The target is the lipocalin-like domain-containing protein from Pseudoxanthomonas suwonensis.

Target sequence: MKSRRSMMFVLLPLLSLAGGAQAATDACVVGTWEPVGNAATDWMQRNAPGMQVAIAQQQGTLEFRGDGSYAAGGSAEATATSASGMSATTRDAQFQAQGSWSTAGGRLTLRPSRESTSGTMKIQVPGGRTLEMPMPRGPAQVQDMQYACSGAELETRMAIRNATPIVQRYRRLR

Starting minibinder sequence: MEERFFSKESAKEFLEKIKELLKDDDDDDDDETVEEVVEFLKYVFIFFRPQFGRVSPSDFYEVFEEIIEEFIEELA

Every structure and outcome here is a computed prediction, with nothing measured in the lab.

Trial 1. How does the binder fare with E2S/R54S/Y61D?

Result: It scores about level with the starting design, which remains the current lead. Binder loop residue R54 hydrogen-bonds to the backbone of target P136 but lies near the positive target R137. Serine gives up both the bond and the repulsion, which may offset each other, and the pose shifts. Binder positions 2 and 61 make little contact before or after.

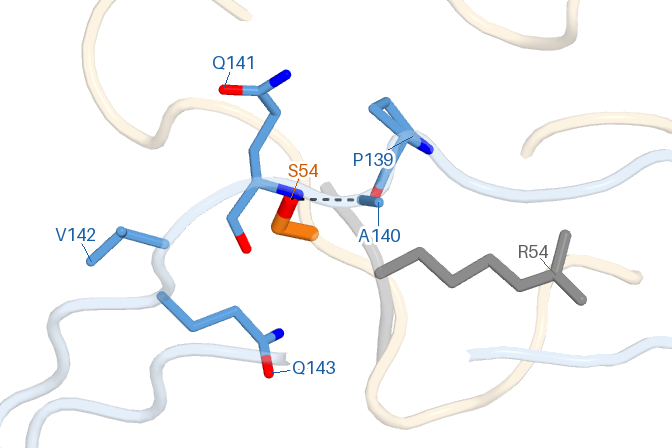
R54S near target P139 to Q143, with the old binder overlaid on the new pose (old side chain gray, new orange, target residues blue). Dashes in these pictures mark polar contacts in a single prediction; the text follows the consensus of the predictions, so the two can differ.

Trial 2. What happens with R4K/F48I/E62Q?

Result: The variant roughly ties with the current lead and is set aside. In binder helix 2, I48 keeps the phenylalanine's contacts with target T90 and M121 but not A78, so a smaller hydrophobic residue seems adequate. In helix 3, Q62 forfeits a salt bridge to target R161 at no evident net cost.

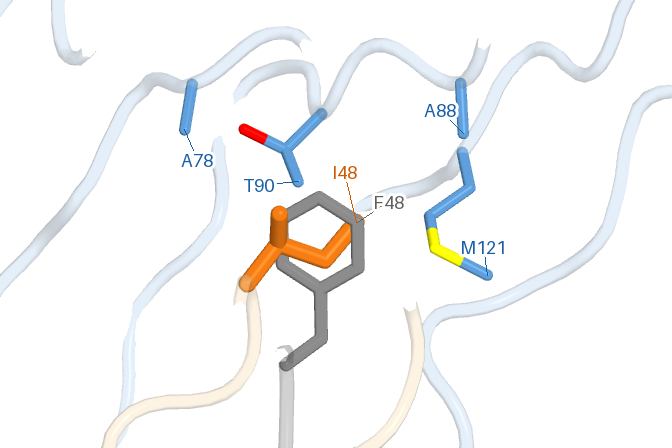
F48I among target A78, A88, T90 and M121.

Trial 3. Where does F6I/E36T/F48S land?

Result: Below the current lead. The binder cannot be placed reliably, so its new contacts are unknown. A small, polar serine probably cannot replace F48 against target A78, T90 and M121, though the other substitutions may contribute.

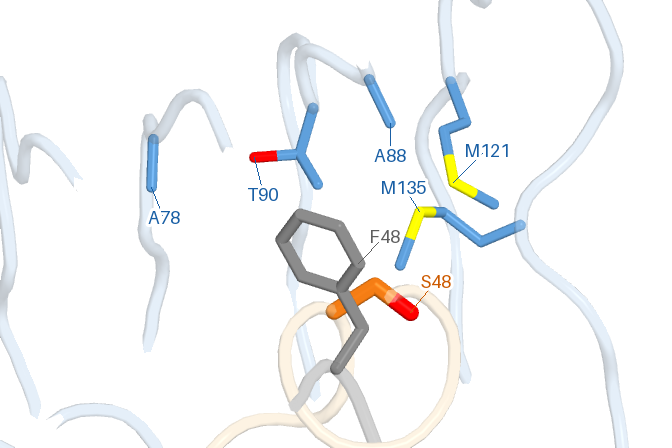
F48S with target A78, A88, T90, M121 and M135.

Trial 4. How does R4I/F48L/E62D compare?

Result: It scores about the same, and the current lead stays. In a shifted pose, binder L48 rests against target A80, A88, T90 and M121, again suggesting that this position needs hydrophobic bulk more than a ring. Binder D62 preserves the salt bridge to target R161, and I4 reaches target P134.

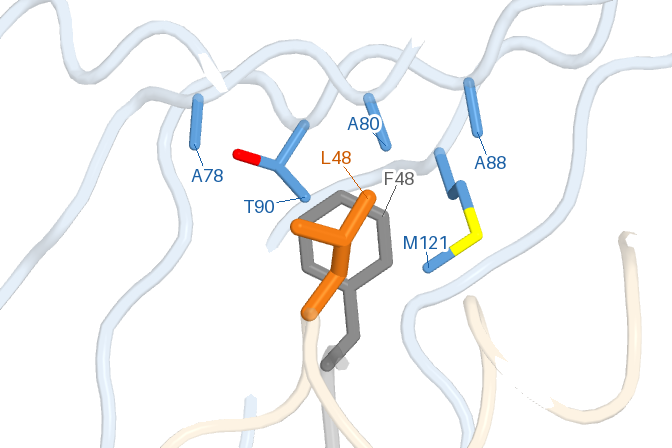
F48L beside target A78, A80, A88, T90 and M121.

Trial 5. What comes of Q51M/R54H?

Result: Essentially no change, so neither substitution is kept. As the pose moves, binder M51 in helix 2 settles against target A76, and H54 leaves target P136 to G138 for L62, A72 and F95. The new packing may merely compensate for the lost hydrogen bonds.

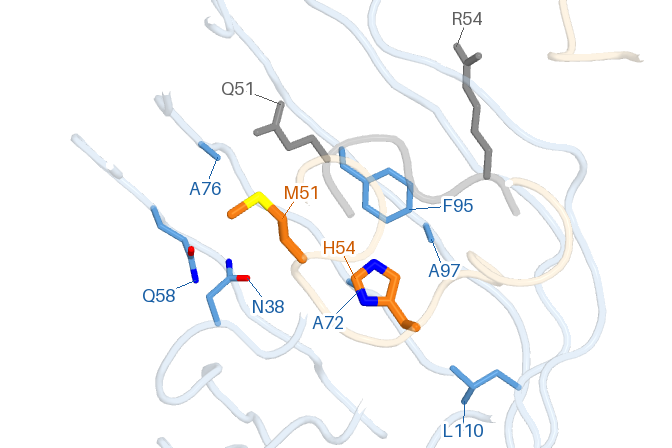
Q51M/R54H near target A72, A76 and F95, with the old binder overlaid on the new pose.

Trial 6. How does V44S/P50I/F52L, all in binder helix 2, fare?

Result: It scores above the starting design and becomes the current lead. Binder P50 has no lasting contact, whereas I50 nestles against target A39, A40, W43 and I166. The pose shifts, position 52 trades target M135 and P136 for F95, and S44 only grazes the surface. Covering a hydrophobic patch while removing a helix-disrupting proline is a plausible reason, but no substitution is tested alone.

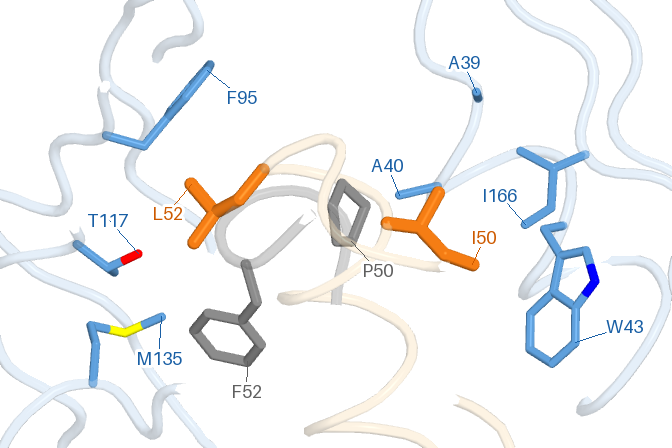
P50I/F52L near target A39, A40, W43, F95 and I166, with the old binder overlaid on the new pose.

Trial 7. What does Y43A/I50K/L75Y do?

Result: The design scores below the current lead, with no dependable pose. Alanine removes a ring that lies against target W43, M44, N47 and A48, and lysine brings charge to the hydrophobic patch that binder I50 covers. Either could be costly, as could enlarging binder L75 beside target L131.

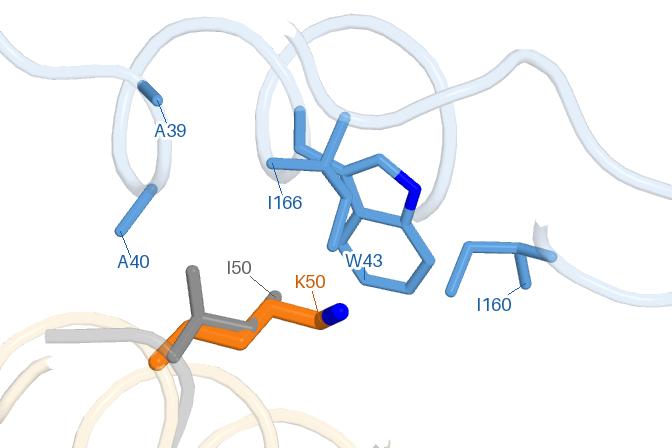
I50K with target A39, A40, W43, I160 and I166.

Trial 8. Where does F48G/I50V stand?

Result: It falls below the current lead, and its placement is uncertain. Glycine strips away the side chain meeting target A78, A88, T90, M121 and M135, and tends to loosen helices. That seems likelier to matter than trimming binder I50 to valine, although the effects cannot be separated.

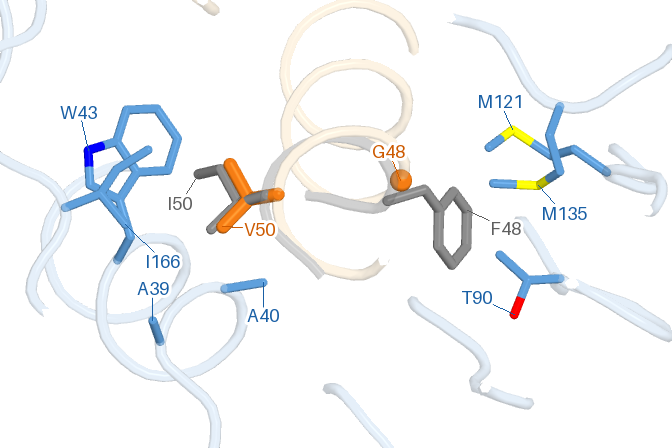
F48G/I50V with target A40, W43, T90, M121, M135 and I166.

Trial 9. What follows from D26P/R49F?

Result: This pair scores above the current lead and is carried forward. In binder helix 2, R49 only brushes target R137 to P139, while F49 lies against target M135 and P136. A ring probably suits these nonpolar residues better, and it removes a positive charge near target R137. Binder loop position 26 makes no stable contact either way, though proline could stiffen the loop.

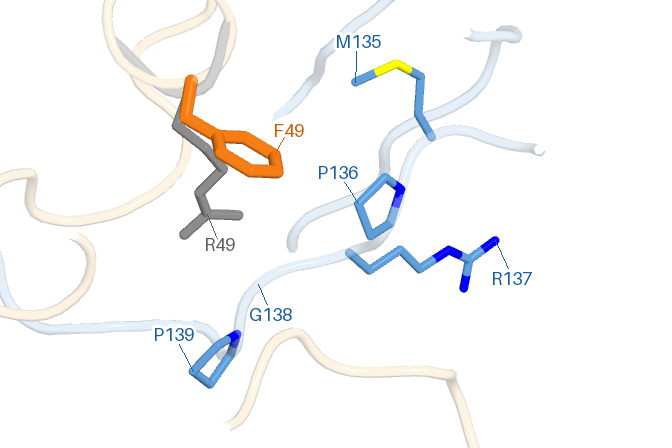
R49F alongside target M135 to P139.

Trial 10. How does L21F/F40N perform?

Result: It scores below the current lead. In binder helix 2, F40 spans target M51 and the strand residues A80 to S82 and M86 to A88. Asparagine hydrogen-bonds to target S82 but covers much less of this surface. That loss may outweigh the wider contact that F21, in helix 1, makes around target L131.

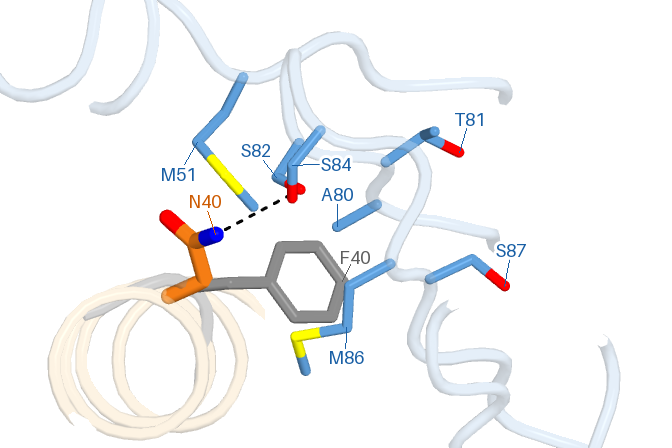
F40N facing target M51, A80, S82 and M86.

Trial 11. What is the effect of F6Y/K23E/E62K?

Result: The variant comes in below the current lead. Binder K62 loses the salt bridge to target R161, and loop residue Y6 leans on target G138 and P139 in place of a backbone hydrogen bond to R137. Position 23 makes no sustained contact. Since neutral Q62 is tolerated in trial 2, reversing the charge may matter more than losing the bridge.

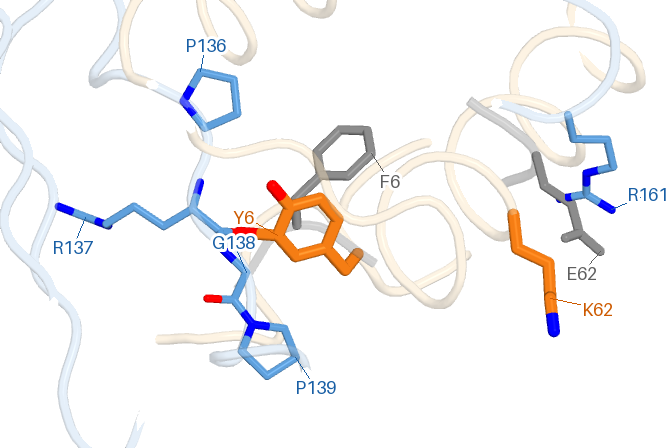
F6Y/E62K with target P136 to P139 and R161.

Trial 12. How does V55P/Y61F compare?

Result: Scoring above the current lead, it takes over. Binder loop residue V55 hardly reaches the target, but P55 sits against target F95 and Q143 and may steady the loop. In helix 3, F61 keeps contact with target I160 and A163, while nearby binder S58 gains a backbone hydrogen bond with target R161. Either substitution could be responsible.

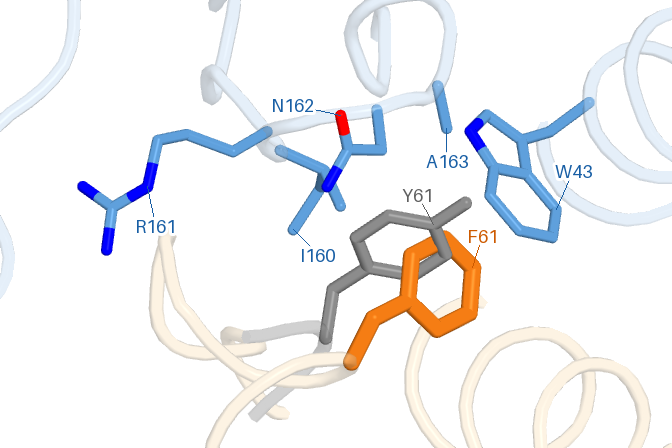
Y61F near target W43 and I160 to A163.

Trial 13. What happens with F14V/E62K?

Result: It ends up below the current lead. Binder K62 puts a positive charge close to target R161, turning attraction into likely repulsion, and the backbone bond from binder S58 to that arginine disappears. In helix 1, V14 still meets target M133, so the charge reversal is the stronger suspect.

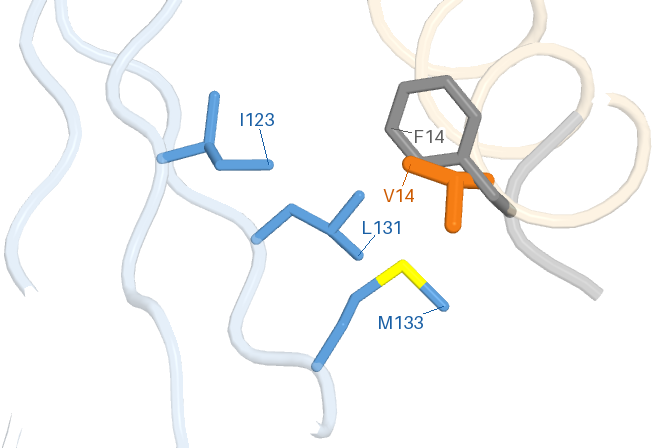
F14V beside target I123, L131 and M133.

Trial 14. Where does A11K/Q51A land?

Result: Above the current lead, which it replaces. Binder A51 sheds the glutamine's packing against target I55, Q58 and A76 but retains the backbone hydrogen bond to Q58. Position 11 makes no persistent contact, yet its neighbours S10 and E13 gain a hydrogen bond and a salt bridge, respectively, with target R137. The substituted residues' own contacts do not explain the gain, which may be indirect.

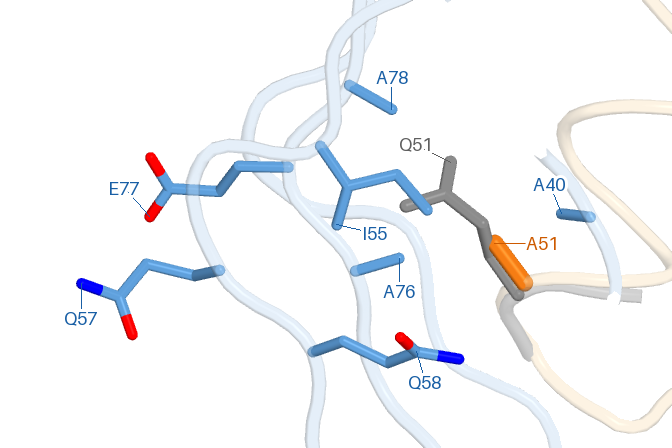
Q51A among target I55, Q58, A76 and A78.

Trial 15. How does F6Y/S10E/E62K fare?

Result: Together they score below the current lead. Binder Y6 adds a hydrogen bond to the backbone of target P134, and E10 forms a salt bridge with target R137. However, binder positions 7 and 10 lose their bonds to that arginine's backbone, and K62 gives up the links to target R161 and N162. These losses apparently outweigh the gains.

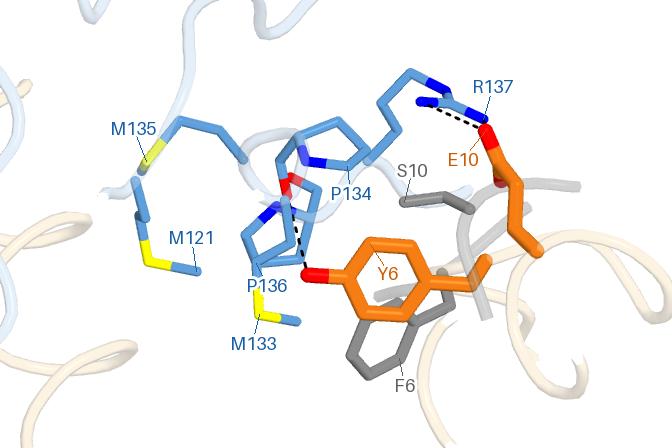
F6Y/S10E near target M133 to R137, with the old binder overlaid on the new pose.

Trial 16. What does F6Y/K23E do?

Result: It scores below the current lead, even with binder E62 intact. Y6 loses the phenylalanine's contact with target P136, and E23 in helix 1 only skims target R129. Hydrogen bonds from binder R4 to target Q141, and from binder S7 and S10 to target R137, also vanish. Tyrosine may unsettle this loop, but it is never tested alone.

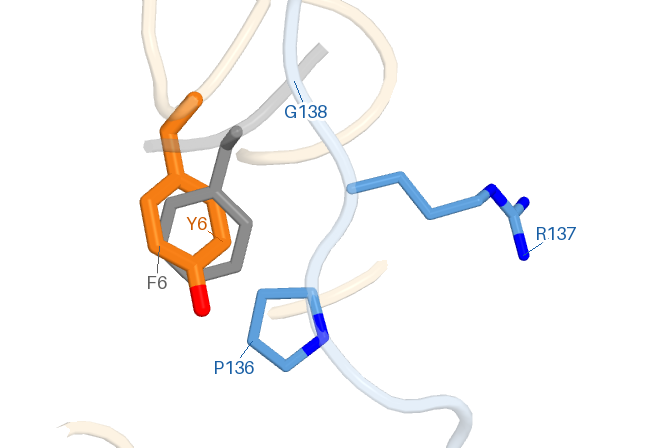
F6Y next to target P136, R137 and G138.

The best design comes from trial 14 and carries A11K/D26P/V44S/R49F/P50I/Q51A/F52L/V55P/Y61F. It scores far above the start, and its interface is predicted with confidence.

Final sequence: MEERFFSKESKKEFLEKIKELLKDDPDDDDDETVEEVVEFLKYSFIFFFIALGRPSPSDFFEVFEEIIEEFIEELA

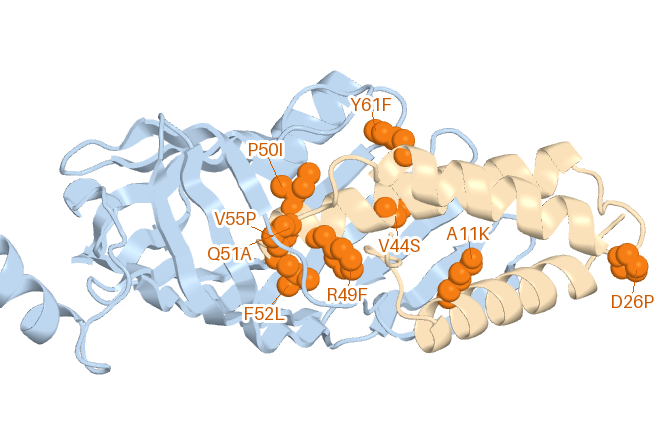
The final complex, with the target pale blue, the binder pale orange and side chains that differ from the start as orange spheres.

For this target, the predictions favor a broad hydrophobic face on binder helix 2. Binder F40 and F48 cover the target strands around A80, A88 and M121, with leucine or isoleucine apparently tolerated at 48. Binder Y43, F47 and I50 meet the target helix around W43 and M44, F49 lies on target P136, and L52 and the loop residue P55 meet target F95. Small side chains suffice at binder positions 44 and 51, and F61 extends the packing to target I160.

Around this core, the predictions favor polar partners for the target's arginines: binder S7, S10 and E13 for target R137, and binder S58 and an acidic or neutral residue at 62 for target R161. They disfavor serine or glycine at binder position 48, lysine at 62 and tyrosine at 6, and possibly asparagine at 40, alanine at 43 and lysine at 50. Because the substitutions always come in groups, each of these preferences remains an inference.